User: The target is an SGNH/GDSL hydrolase family protein from Clostridium sp.: MINSVYVYGDSILRGTILDSSKKTYYSMKENIAQKLQEKFNICVNNKSKFGRTILKGAREIKAMLRKNEECDLVVLEYGGNDCDHRWCEVSINPEGEHIPNTPIDIFEKVYNEIISEIKSKGIQVAVTSLPPIDSERYFNWVTQNGLNKDNVLMWLKDKQTIAHYQELYSLTATKVALQNNCIYIDIRSEFLKQRDYREFMCEDGIHPNEKGQQLIEETISKYLNSHIAI

The starting binder is this nanobody: QVQLQESGGGVVGPGGSLRLACAFSGRTSDILVVAWFRQTPGEERDFVAAISLSSGITSYGDFVEGRFTITRDNAKNTVNLQMNFLKPEDTADYYCAAMSDDYGKGTIAYWGQGTQVTVSS

Predicted structure:
Amino acid sequence: MINSVYVYGDSILRGTILDSSKKTYYSMKENIAQKLQEKFNICVNNKSKFGRTILKGAREIKAMLRKNEECDLVVLEYGGNDCDHRWCEVSINPEGEHIPNTPIDIFEKVYNEIISEIKSKGIQVAVTSLPPIDSERYFNWVTQNGLNKDNVLMWLKDKQTIAHYQELYSLTATKVALQNNCIYIDIRSEFLKQRDYREFMCEDGIHPNEKGQQLIEETISKYLNSHIAI
Amino acid sequence: QVQLQESGGGVVGPGGSLRLACAFSGRTSDILVVAWFRQTPGEERDFVAAISLSSGITSYGDFVEGRFTITRDNAKNTVNLQMNFLKPEDTADYYCAAMSDDYGKGTIAYWGQGTQVTVSS
Repeated sequence: MINSVYVYGDSILRGTILDSSKKTYYSMKENIAQKLQEKFNICVNNKSKFGRTILKGAREIKAMLRKNEECDLVVLEYGGNDCDHRWCEVSINPEGEHIPNTPIDIFEKVYNEIISEIKSKGIQVAVTSLPPIDSERYFNWVTQNGLNKDNVLMWLKDKQTIAHYQELYSLTATKVALQNNCIYIDIRSEFLKQRDYREFMCEDGIHPNEKGQQLIEETISKYLNSHIAI
Repeated sequence: QVQLQESGGGVVGPGGSLRLACAFSGRTSDILVVAWFRQTPGEERDFVAAISLSSGITSYGDFVEGRFTITRDNAKNTVNLQMNFLKPEDTADYYCAAMSDDYGKGTIAYWGQGTQVTVSS
């Protein structure tokens, strides 16, 4: 029986929204935690934080495990920040080598390790896929503050590379979930089923808007209903 | 946050030299690149020069043509722009920008207030 859930992720599960008029971010007062608590009458601790990579998340999860607090399920959502690059460095040195914030091999290794550690405590694990992103919006967003667009594009070869690389991290999360017999929550497919998923994304191309957050909440609720309901 | 203060602007004759300084303070450990831009009234900002604080790699706008040199002093949190062989076309407000990547927000730039450079004939 699942009565206590911890959520570890980044801005996606935190419910972070871009205010385009102010070019600032805010977190929704009611996010997935409130919706799940009301729907299932369970305790949900949302530890997701804007900007988290799996390396930072893993340290926070290990700290939680050492406290031996009651936890029946951990929901994990990482990869969006791990796959990103230091675009200002790319802008000034487009012929150089640039690695993502968390190289893919380290991302996969740490994901596997933290899942194993959670399961060793008798805690169930759910892993989400990542929502798709809009490469065109994100390219414009990261280059808008004085970066050399031609240099960034030279390094990328194609703007779509941004989305394809993020897709690789989402697929790696899927692989990790399957290899470890985790509950798999396929957020990505629910966005892709929409006629135009871009209507569910903020101007930055990487954060779901209010409609997108609602879709995430509905998706997670559906998957957890089949696993929480006794 | 990061605060920037430019200095060193002024009036000089053609062929003269000026040295601009950009001092930055606050949450500086996340700053990756410092750049100079310039702007004339009614026009967009033009890229002048940039330097990576970690690698020291530099980049220059085409119009610089070897006349300017950007340098860093990481211990003092300053970046300097040495401008030589100045032309009337170099007359503009010069702005420094400190750039960071803030995970999930893309690239963030903090701008100074600008310093005027005037090259009079």

Where does it sit?

Model: Its CDR1 and CDR2 lie along the target's Arg86 to Asn93. CDR3 also reaches target Tyr25, Phe50, Asn81 and the stretch from Trp141 to Leu147. Numbering runs sequentially along each chain, not by an antibody scheme. All structures and binding effects here are computed, not measured.

User: What do S54Y and G104S do in the first round?

Model: The pair comes out far behind in the prediction. Binder Ser54 only grazed target Glu89, while Gly104 made a backbone hydrogen bond to target Asn81. The variant cannot be placed reliably, so neither edit can be singled out. The starting design remains the current lead.

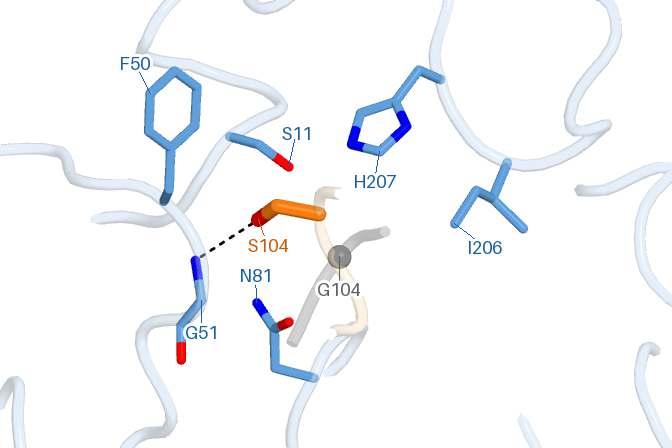
G104S near target Asn81 and His207, with the old side chain gray, the new one orange and target residues blue. Only one of the repeated predictions is pictured each time, with dashes for its possible hydrogen bonds; the text counts only contacts that most of the models share.

User: What about D101H with T107V?

Model: This comes out ahead in the prediction and becomes the current lead. Binder Asp101 touched target Arg86 and hydrogen-bonded to the Trp87 backbone. His101 instead lies against target Asp84, Arg86 and Asn101, hydrogen-bonding to the last. Binder Val107 loses threonine's backbone bond to target Asn145, keeps Leu147 and adds Trp87 and Val142. That hydrophobic patch plausibly suits valine, though the two contributions are not separated here.

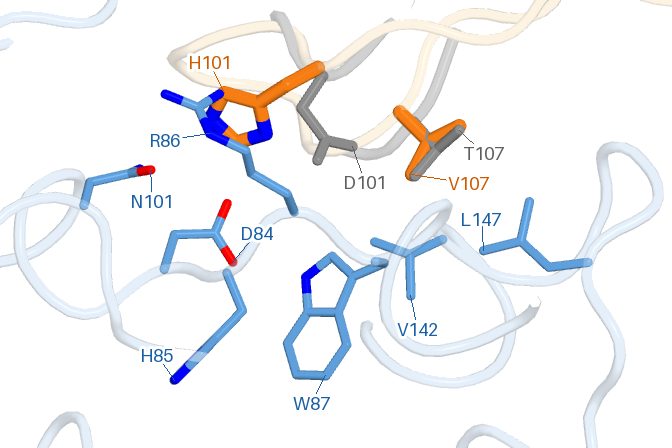
D101H and T107V among target Asp84, Arg86, Trp87, Asn101, Val142 and Leu147.

User: And D102R?

Model: It comes out behind in the prediction and is dropped. Binder Asp102 brushed target Phe50, and arginine finds no stable partner. So small a contact change hardly explains the result.

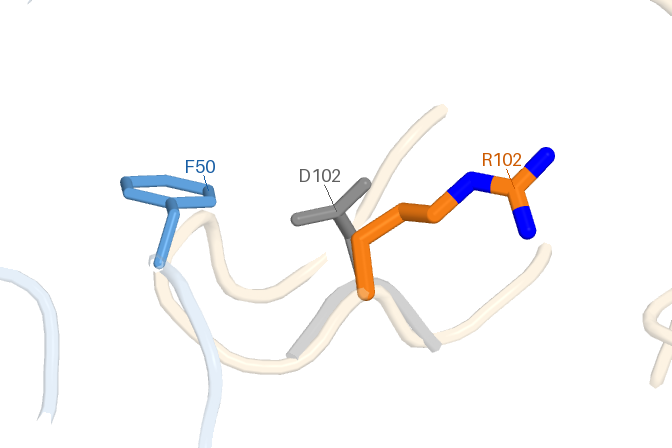
D102R beside target Phe50.

User: How does K105G fare?

Model: The prediction puts it ahead, making it the current lead. Binder Lys105 rested against target Tyr25 and Phe50. Glycine gives up both but keeps the backbone hydrogen bond to target Trp141, suggesting that the backbone matters more here than a long, charged side chain.

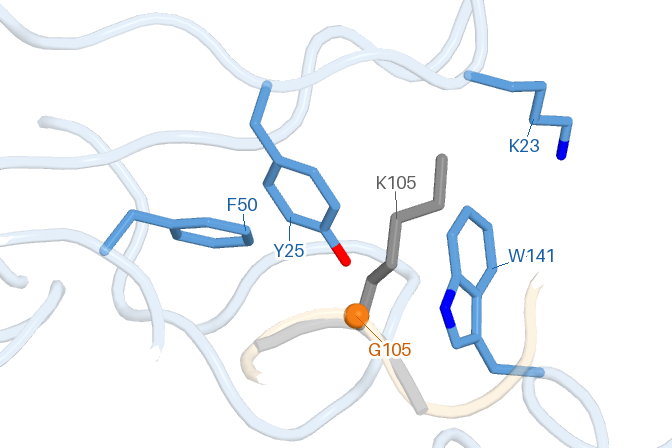
K105G near target Tyr25, Phe50 and Trp141.

User: What happens with S59I?

Model: It comes out far behind in the prediction. Binder Ser59 skimmed target Ile92. Isoleucine presses against it, but the nanobody shifts: its Leu32 leaves target Glu89, and its Met99 leaves target Cys88 and Leu147. The branched side chain may be too bulky, and serine stays.

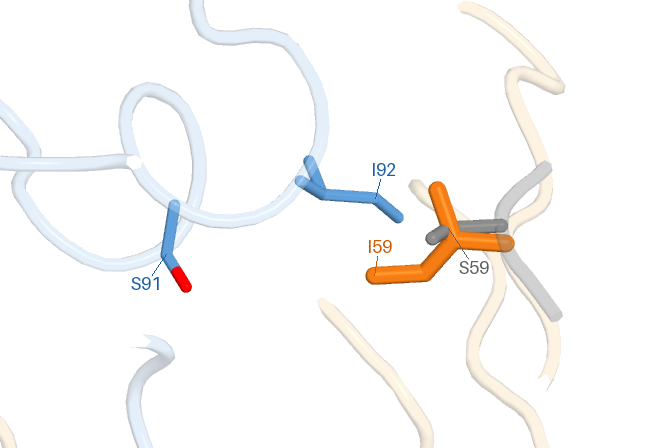
S59I beside target Ser91 and Ile92.

User: What does D102R do now that Gly105 is present?

Model: It comes out about level in the prediction and is not kept. The binder's faint contact moves from target Phe50 to Tyr25. Among other changes, binder Gly106 gains a backbone bond to target Tyr138, while Gly105 loses its bond to target Trp141. The edit's effect apparently depends on the surrounding loop.

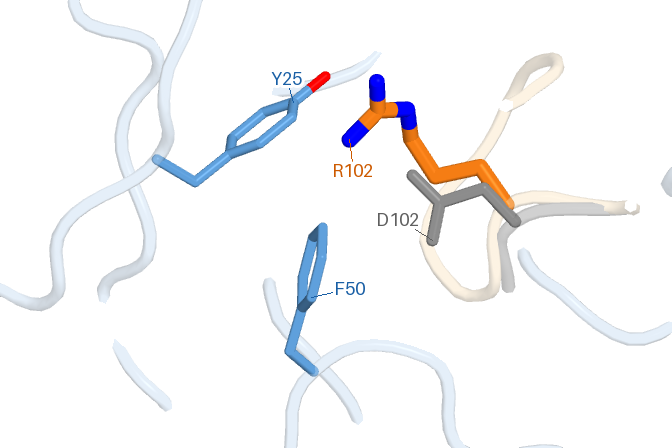
D102R near target Tyr25 and Phe50.

User: And a round with L32Q and D102S?

Model: Together they fall far behind the current lead in the prediction. Binder Gln32 keeps target Arg86 and Cys88 but loses Glu89, while Ser102, like aspartate, only grazes target Phe50. Binder Gly104 also loses its bond to target Asn81. Either edit could be responsible, and neither is kept.

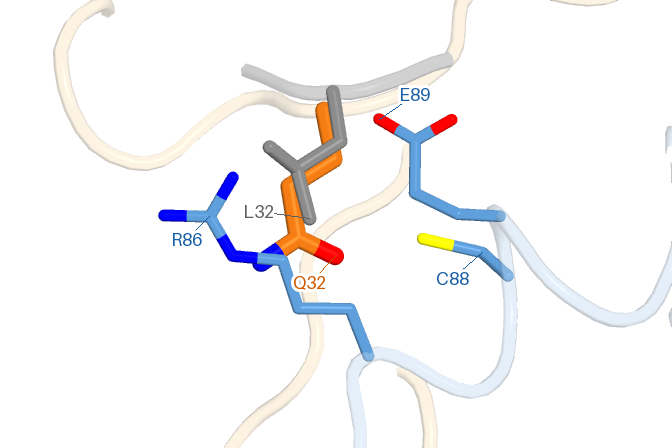
L32Q against target Arg86, Cys88 and Glu89.

User: What about H101F?

Model: Phenylalanine comes out behind in the prediction, so histidine stays. The new ring still covers target Asp84, Arg86 and Asn101, but cannot make histidine's hydrogen bonds to target Asn101 and the His85 backbone. This polar patch seems to want more than a flat surface.

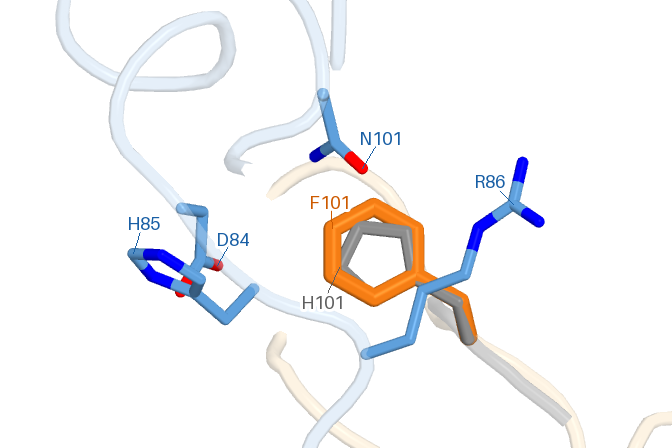
H101F among target Asp84, His85, Arg86 and Asn101.

User: How do V33F and Y103V do?

Model: They come out far behind in the prediction and are discarded. Binder Val33 nestled against target Cys88, Glu89 and Ile92. Binder Tyr103 covered target Gly51, Thr53 and Asn101 and hydrogen-bonded to Arg86. No trustworthy placement emerges, so crowding at 33 and loss of the ring at 103 are only possible causes.

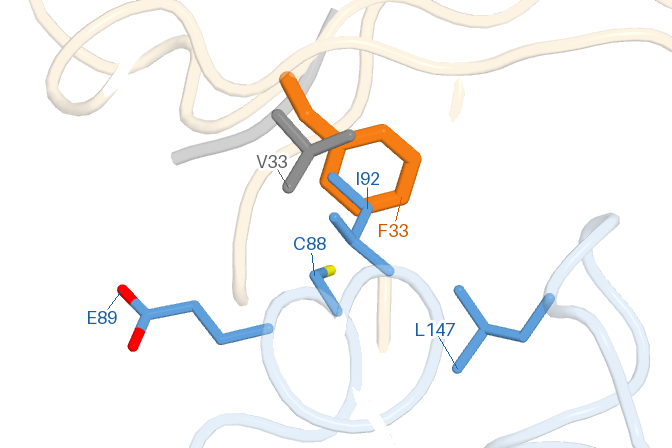
V33F near target Cys88, Glu89, Ile92 and Leu147.

User: And H101Q?

Model: In the prediction it comes out behind, leaving the current lead unchanged. Glutamine hydrogen-bonds to the target's Trp87 backbone but gives up histidine's contacts with target Asp84, His85, Arg86 and Asn101. Alongside phenylalanine, this suggests the position benefits from a ring and polar atoms together.

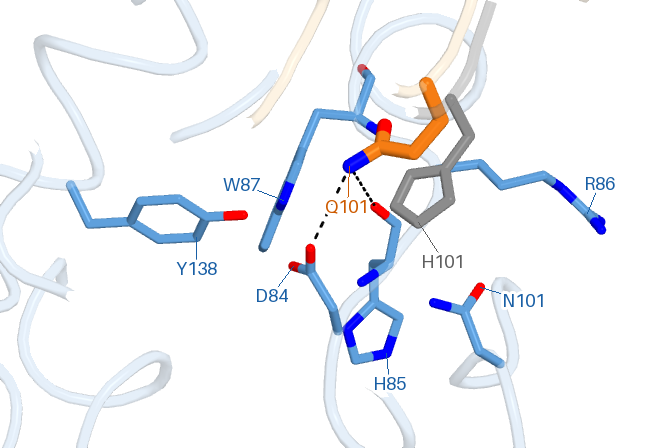
H101Q with target Asp84, Arg86, Trp87 and Asn101.

User: What does M99Y do?

Model: It comes out ahead in the prediction and joins the current lead. Binder Met99 touched target Cys88, Gly146 and Leu147. Tyrosine keeps Cys88 and Leu147 and adds a hydrogen bond to the target's Asn145 backbone. That bond may outweigh the lost contacts, which include binder Val107's with target Leu147.

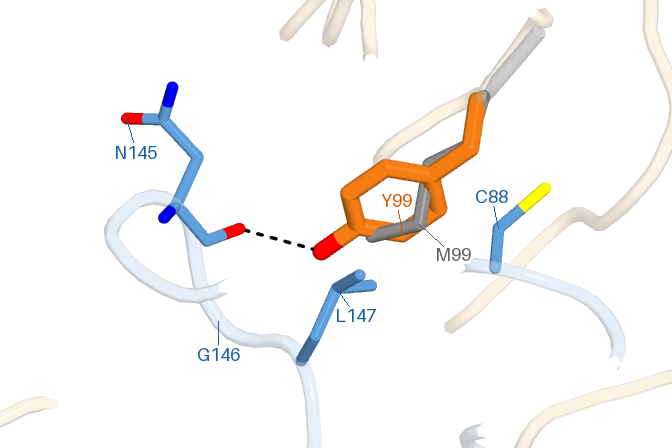
M99Y beside target Cys88, Asn145, Gly146 and Leu147.

User: What about Y99I?

Model: The prediction leaves it far behind, so tyrosine stays. Isoleucine retains only target Cys88, losing Leu147 and the Asn145 bond, although binder Val107 regains Leu147. It is probably too short to bridge the two target segments as methionine and tyrosine do.

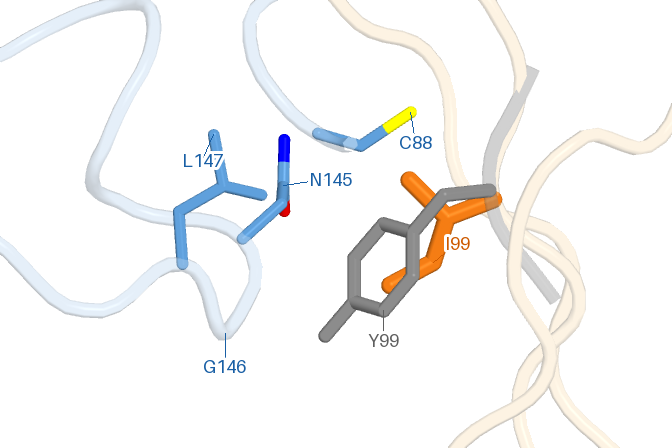
Y99I beside target Cys88, Asn145, Gly146 and Leu147.

User: And Y103F?

Model: This round ends about even in the prediction, and tyrosine is retained. Phenylalanine still covers target Gly51, Thr53 and Asn101 but lacks the hydrogen bond to Arg86, so the hydroxyl seems to add little.

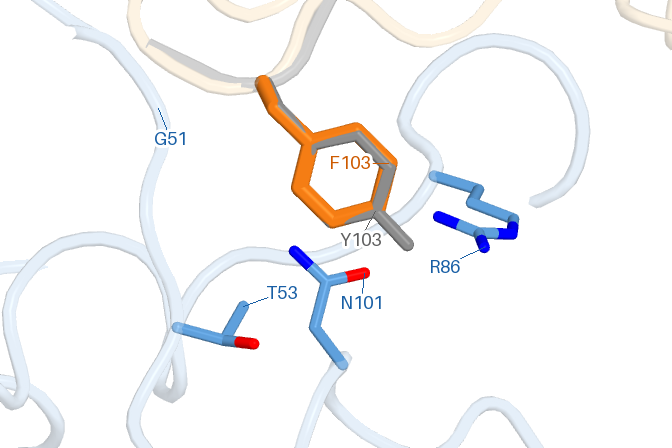
Y103F with target Gly51, Thr53, Arg86 and Asn101.

User: How does L32Q with G105P fare?

Model: It comes out far behind in the prediction and is dropped. Binder Gln32 again loses target Glu89. Pro105 keeps the backbone bond to target Trp141 and adds Tyr25 and Phe50, while binder His101 trades target Arg86 and Asn101 for bonds to Asp84 and His85. Both pairs containing L32Q do poorly, but that edit is never tested alone.

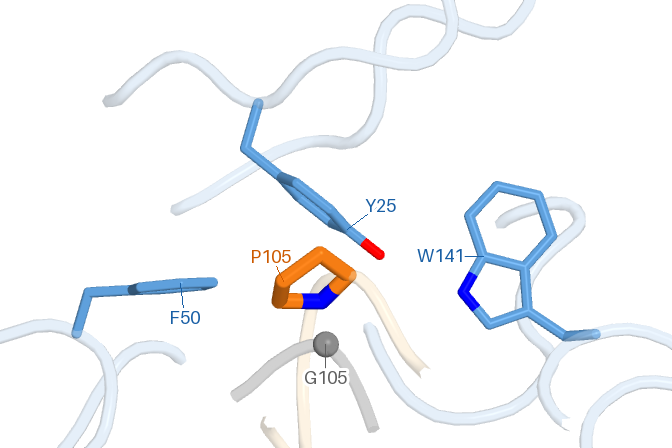
G105P near target Tyr25, Phe50 and Trp141.

User: What about S54P with D102E?

Model: They come out roughly level in the prediction and are not carried forward. Binder Pro54 grazes target Glu89 as serine did. The longer Glu102 makes fuller contact with target Phe50, with no evident benefit to the pair.

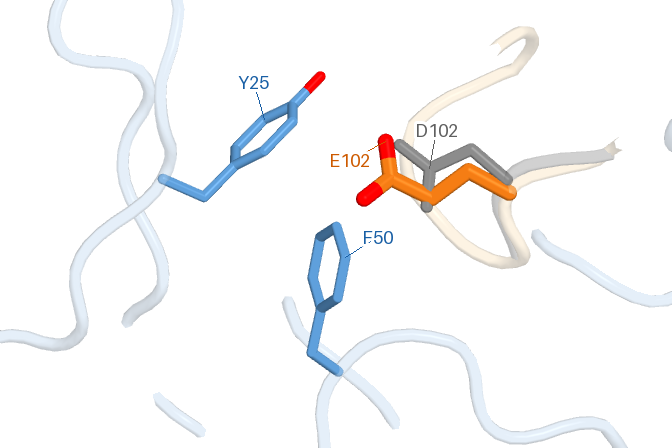
D102E near target Tyr25 and Phe50.

User: Which design is best overall?

Model: The one carrying M99Y, D101H, K105G and T107V, which comes out far ahead of the start in the prediction and has a confidently modelled interface: QVQLQESGGGVVGPGGSLRLACAFSGRTSDILVVAWFRQTPGEERDFVAAISLSSGITSYGDFVEGRFTITRDNAKNTVNLQMNFLKPEDTADYYCAAYSHDYGGGVIAYWGQGTQVTVSS

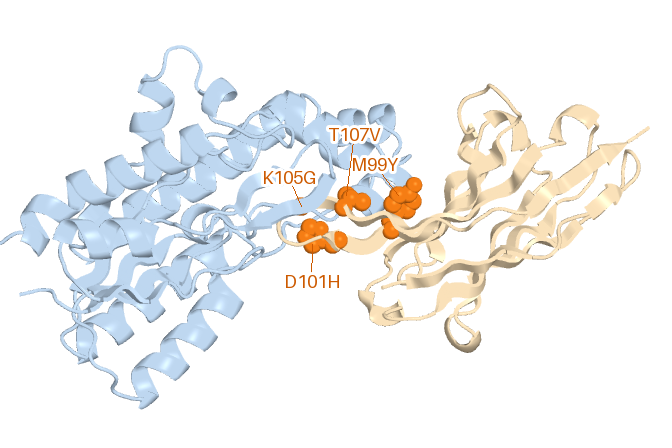
The whole final complex, target pale blue and binder pale orange, with side chains that differ from the start as orange spheres.

User: What does this target want from a binder?

Model: The predictions favor a CDR3 that combines packing with well-placed hydrogen bonds. That means a long, hydrogen-bonding tyrosine at 99 to span target Cys88 to Asn145 and Leu147, and histidine's polar ring at 101 against target Asp84, Arg86 and Asn101. At 105 they prefer glycine to lysine, and at 103 either tyrosine or phenylalanine serves. The favored binder also sets Val107 against target Trp87 and Val142, bonds Gly104 to target Asn81, and keeps the aliphatic Leu32 and Val33 around target Cys88, though none of these is tested alone.

The predictions disfavor isoleucine at binder positions 59 or 99, and phenylalanine or glutamine at 101. The paired edits involving 32, 33 or 104 call for caution, and no variant at 102 brings a predicted gain.